Side-chain edits in a nanobody modelled against a DUF6455 protein

The surface covered by the nanobody was a largely helical face of a DUF6455 domain-containing protein from Rhodobacterales, where hydrophobic side chains lay among charged ones. All structures and binding outcomes described here were computed, and none was measured.

Target sequence: MDGSPDRLGDLSRHFWLARSVARVMGLNLSECIARGKLTEDQYARMITRCRAGGCAVMCEAWLATQTSRCDKAPSHCAIAEDLNRLAK

Starting nanobody: QVQLVESGGGLVQAGGSLRLSCAASGSLYGISFTGWYRQAPGKQRELVAVIFRSGTTLYADSVEGRSTISSDNAKNTVYLQLSSLKPEDTAVYYCNALVLVRGRPRIFGEYWGQGTQVTVSS

Residues were numbered sequentially along each chain, without an antibody numbering scheme. In the starting model, the binder's framework lay against target L11, S12, F15 and R51, while CDR2 covered the helix running from E40 to I47. CDR1 met target I33, E40 and Y43, and CDR3 reached R19, S30, I33 and A34. Each round edited the current lead, initially this design, and was compared with it.

(1) The E110→K mutant was predicted to bind far less avidly than the current lead. In CDR3, E110 had formed a salt bridge with target R19, whereas the mutant could not be placed reliably. Lysine presumably turned an attraction into a repulsion between positive charges.

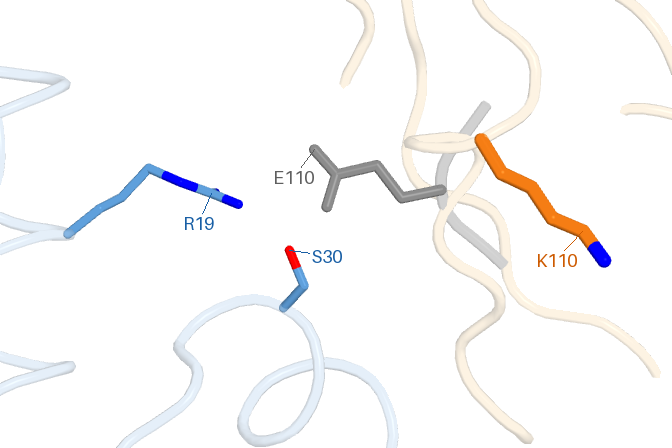
E110→K, laid onto the earlier design's pose near target R19 and S30, with the old side chain gray, the new one orange and target residues blue. Only one of the repeated predictions is pictured each time, with dashes for its possible hydrogen bonds; the text goes by what most predictions agree on, which may be fewer bonds.

(2) Per the model, S32→R/L58→W/E110→Y probably impaired recognition severely. S32 in CDR1 had hydrogen-bonded to target E40, L58 in CDR2 had rested against L11 and I47, and E110 had paired with R19. No dependable pose emerged. Added bulk or the lost charge might have been responsible, but the edits could not be separated.

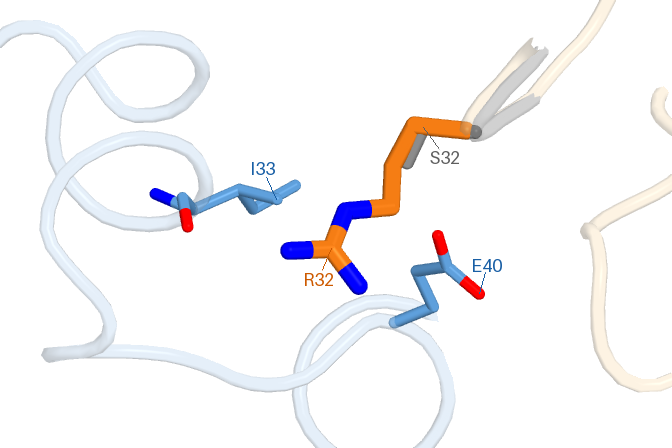
S32→R, laid onto the earlier design's pose, with target I33 and E40.

(3) The E110→Q variant, modelled with the target, was seemingly a weaker binder, and its pose was uncertain. Glutamine kept the shape of glutamate without the charge needed for a salt bridge to target R19. The smaller penalty than with lysine suggested that removing the charge cost less than reversing it.

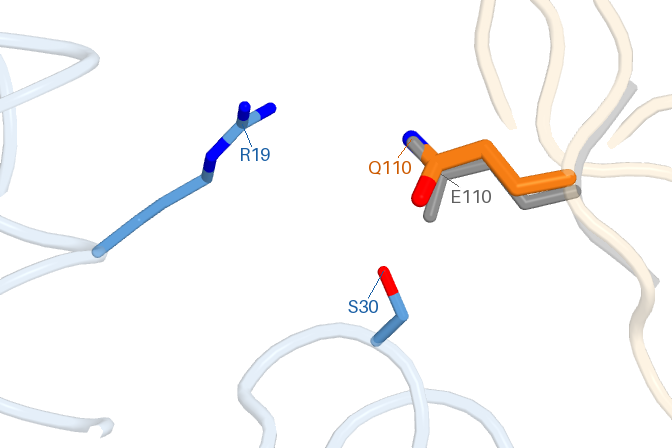
E110→Q with target R19 and S30.

(4) With F52→K, the current lead was expected to remain much the better binder. This CDR2 phenylalanine had lain against target E40, Y43 and A44, and the lysine variant had no convincing placement. A charge complementary to E40 apparently could not replace the ring's broad nonpolar surface.

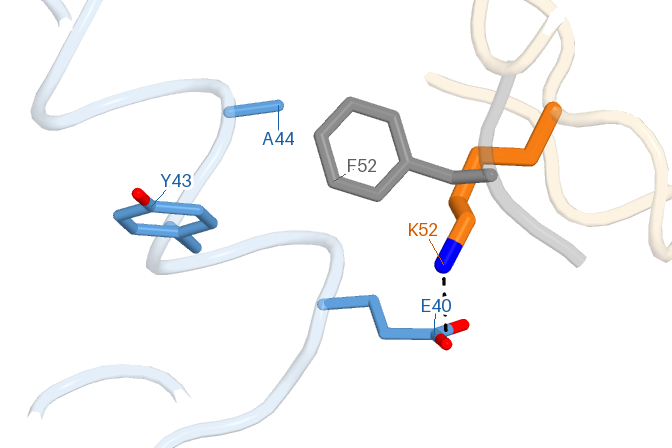
F52→K with target E40, Y43 and A44.

(5) The L98→D/R106→G/I107→E mutant was predicted to bind far more avidly, and became the current lead. Within CDR3, D98 hydrogen-bonded to target S30, replacing leucine's packing against S30 and I33. Positions 106 and 107 had made no lasting contact; now G106 grazed target E31 and E107 remained free. Binder S32 gained packing and a hydrogen bond with S30, F33 exchanged target I33 for F15, and F52 left A44. A better polar fit around S30 was plausible, although no edit could be credited alone.

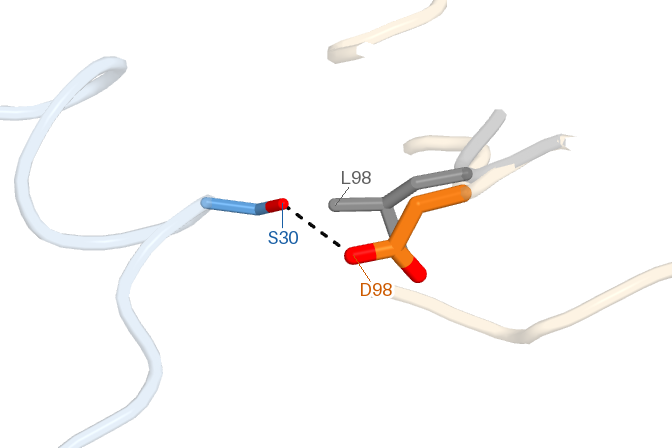
L98→D with target S30, the old binder laid onto the new pose.

(6) According to the model, R53→D probably weakened recognition. This CDR2 position kept its backbone hydrogen bond to target E40, and binder S54 gained packing there. However, the aspartate placed a negative charge beside E40, where arginine had presumably been electrostatically favorable.

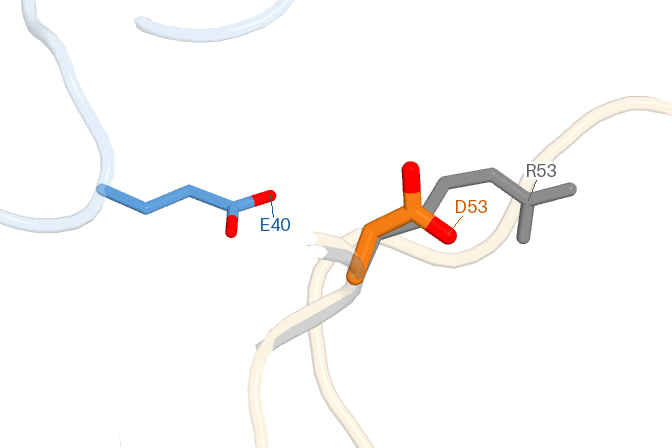
R53→D with target E40.

(7) Modelled in complex, the F33→Y variant appeared to be a stronger binder and was carried forward. The CDR1 ring still lay against target F15, while its added hydroxyl allowed a hydrogen bond to R19. Tyrosine thus seemed suited to a spot where aromatic and charged groups met.

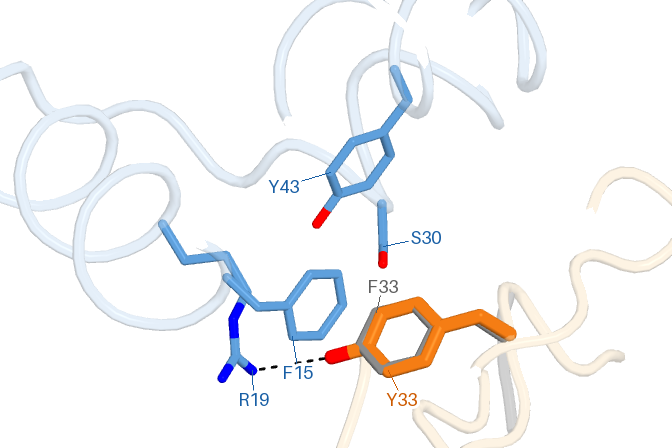
F33→Y with target F15, R19, S30 and Y43.

(8) Set against Y33→W/D98→N/F108→G, the current lead was predicted to stay the better binder. W33 contacted target F15, S30 and Y43 but lacked the hydrogen bond to R19, and N98 only brushed S30, no longer bonding to it. In CDR3, F108 had covered target S30, E31 and A34, whereas glycine merely grazed N28. Binder S54 also lost its hydrogen bonds to E40. F52 regained target A44, and binder E46 no longer lay near the like-charged D10, but these changes seemingly did not offset the combined losses.

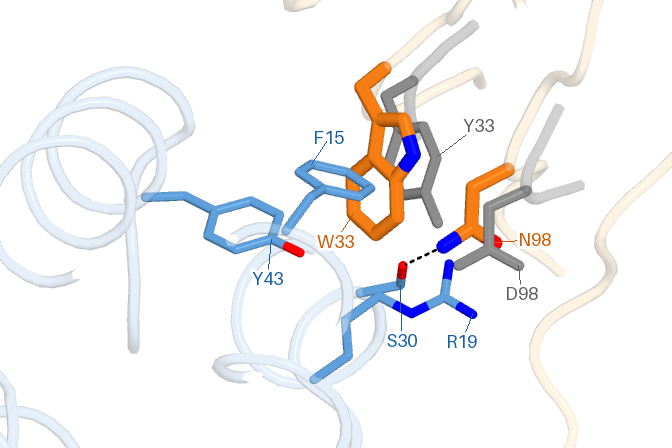
Y33→W/D98→N with target F15, R19, S30 and Y43.

(9) The E110→G mutant was expected to bind far less avidly than the current lead. E110 had made only marginal contact with target R19 in this lead, yet its removal shifted the pose. Binder D98 formed a salt bridge with R19 instead, and F108 lost its packing against S30, E31 and A34. The glutamate may therefore have helped position CDR3, although glycine's flexibility could also have contributed.

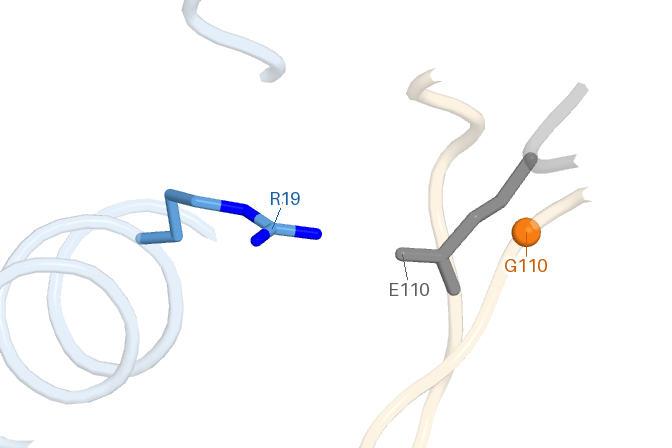
E110→G with target R19.

(10) Per the model, R53→D, now made in the lead containing Y33, probably impaired recognition again. The backbone bond to target E40 survived, and two carboxylates once more lay close together. The repeated result supported the inference of charge repulsion.

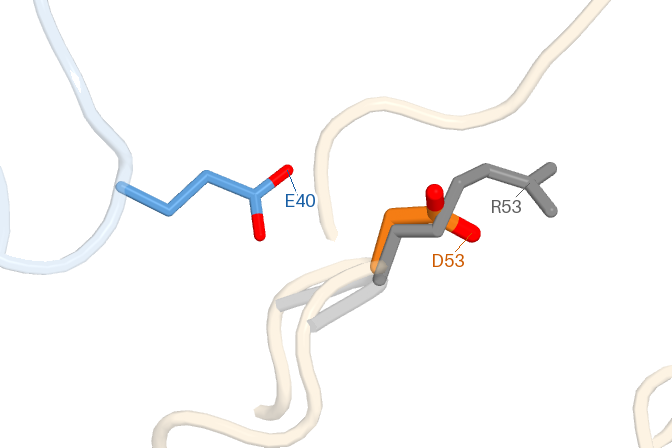
R53→D with target E40.

(11) The R53→F/T56→M/L58→F variant seemed a much weaker binder in the model, with no trustworthy pose. In CDR2, the R53 backbone had bonded to target E40, T56 had hydrogen-bonded to D41, and L58 had fitted against L11, A44 and I47. Methionine lacked threonine's hydroxyl, and a ring at 58 might have crowded its site, but neither effect was isolated.

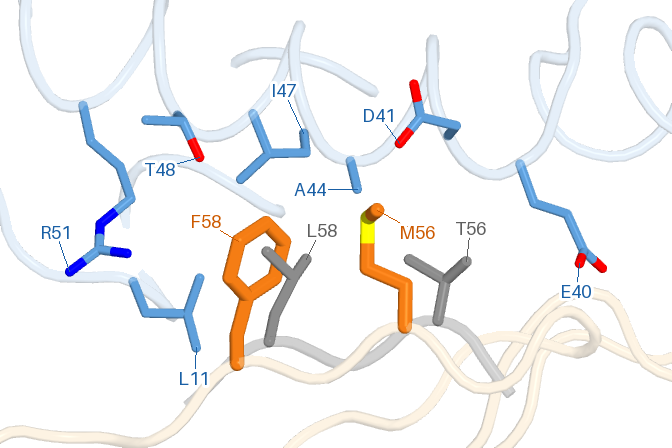
L58→F/T56→M with target L11, E40, D41, A44, I47, T48 and R51.

(12) Had S32→D/Y59→E/G106→Y been adopted, predicted binding would have fallen far below that of the current lead. S32 had packed against and hydrogen-bonded to target S30, while Y59 in CDR2 had only skimmed L11 and R51, and G106 had skimmed E31. The variant's placement was unresolved. Disturbing the small serine was one possible cause, as was replacing glycine with a bulky ring.

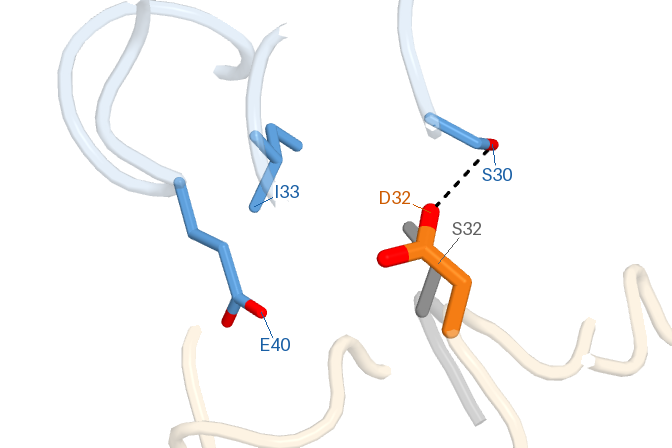
S32→D with target S30, I33 and E40.

(13) The Y33→F/Y59→T/F108→L mutant was predicted to bind less avidly. F33 retained target F15 but gave up the hydrogen bond to R19, reversing the favorable edit of round 7. L108 reached only S30, losing E31 and A34, which suggested a further cost from the smaller side chain. T59, like tyrosine, hardly met target L11 and R51.

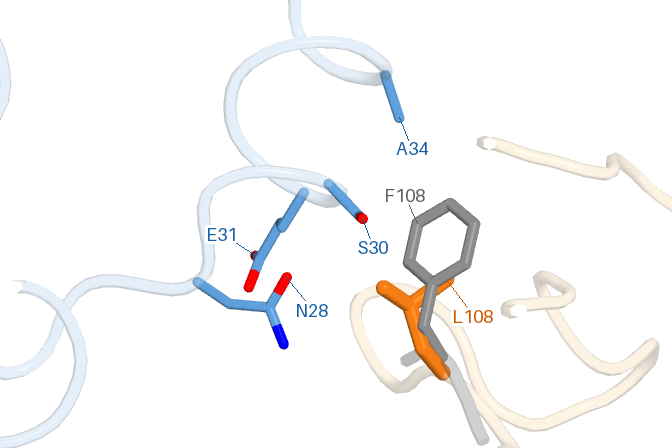
F108→L with target N28, S30, E31 and A34.

(14) In the model, L100→R probably enhanced recognition, and this variant became the current lead. The CDR3 leucine had made no persistent contact, whereas the long, positive arginine formed a salt bridge with target E31. The binder's F108 backbone also gained a hydrogen bond to E31, F52 met I33, and T56 met E40. The new charge pair may have settled the surrounding interface.

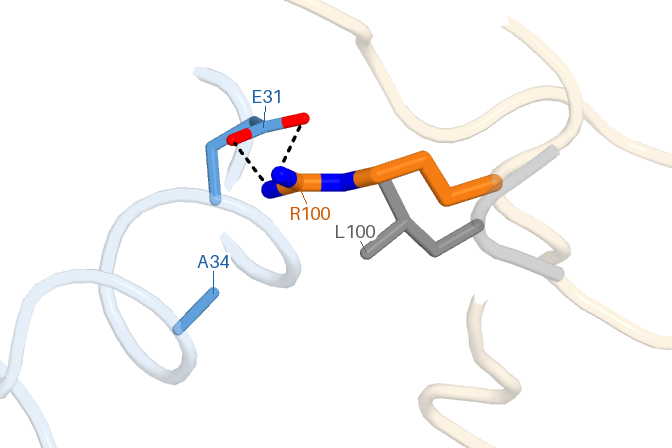
L100→R with target E31 and A34.

(15) The modelled R53→S variant was seemingly a weaker binder. Serine kept the backbone bond to target E40 and added another hydrogen bond to it, but binder F52 lost target I33 and F108 lost its backbone bond to E31. Since neutral serine also fell short, repulsion alone could not explain this position; arginine may have contributed through its positive charge or by shaping the loop.

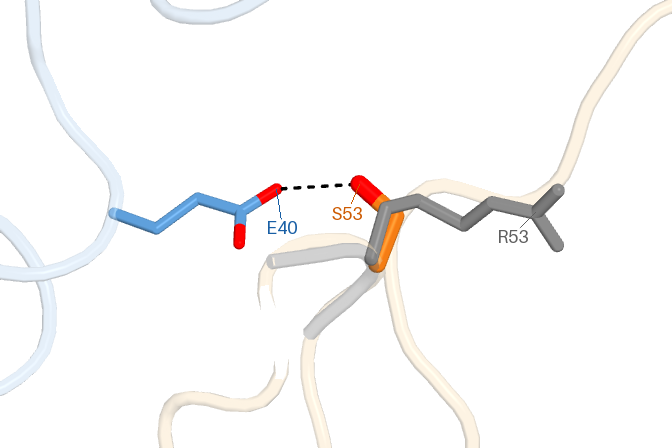
R53→S with target E40.

(16) Against G55→Y/Y59→M/D98→Y, the current lead was expected to be the better binder by a wide margin. Y98 spread over target S30, E31 and A34 but lacked aspartate's hydrogen bond to S30. Binder S32 lost its hold on S30, and Y33 left F15. In CDR2, Y55 lost glycine's faint contact with target E40, while M59 remained peripheral. The large ring at 98 may have displaced CDR1, although it was never tested alone.

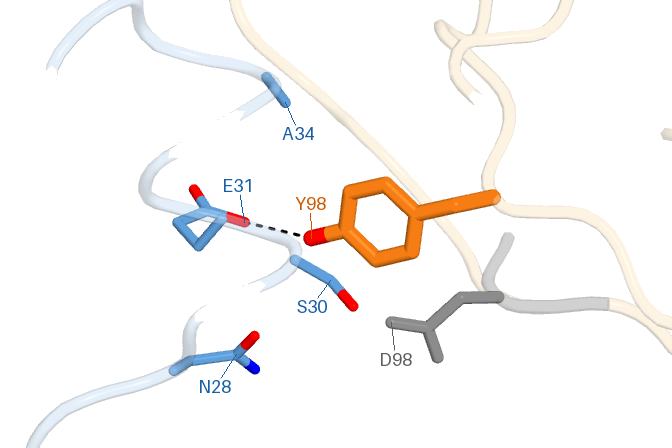
D98→Y with target N28, S30, E31 and A34.

The best design overall came from round 14 and carried F33→Y/L98→D/L100→R/R106→G/I107→E. It was predicted to bind far better than the starting nanobody, with a confidently modelled interface.

Final nanobody: QVQLVESGGGLVQAGGSLRLSCAASGSLYGISYTGWYRQAPGKQRELVAVIFRSGTTLYADSVEGRSTISSDNAKNTVYLQLSSLKPEDTAVYYCNADVRVRGRPGEFGEYWGQGTQVTVSS

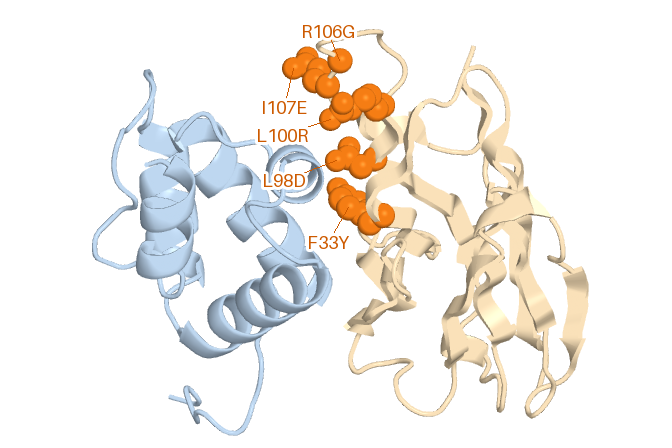
The whole final complex, with the target pale blue, the binder pale orange and side chains that differ from the start as orange spheres.

The predictions favored a binder that matched the target's charges, with glutamate at 110 for R19, arginine at 100 for E31 and arginine at 53 near E40. They favored aromatic rings at binder position 52, against I33, E40 and Y43, and at 33, where tyrosine served both F15 and R19. Evidence from combined edits also supported small polar residues at 32 and 98 for target S30, phenylalanine at 108 over S30, E31 and A34, threonine at 56 for D41, and leucine at 58 against L11, A44 and I47. Binder L47, V50 and A60 on the L11/F15 patch, S54 at E40 and D61 at R51 completed the interface but were never varied. The predictions argued against removing the negative charge at 110, placing aspartate or serine at 53, or exchanging the ring at 52 for lysine. Less certainly, they disfavored shrinking the side chain at 108 or adding bulk at 32, 58 and 98.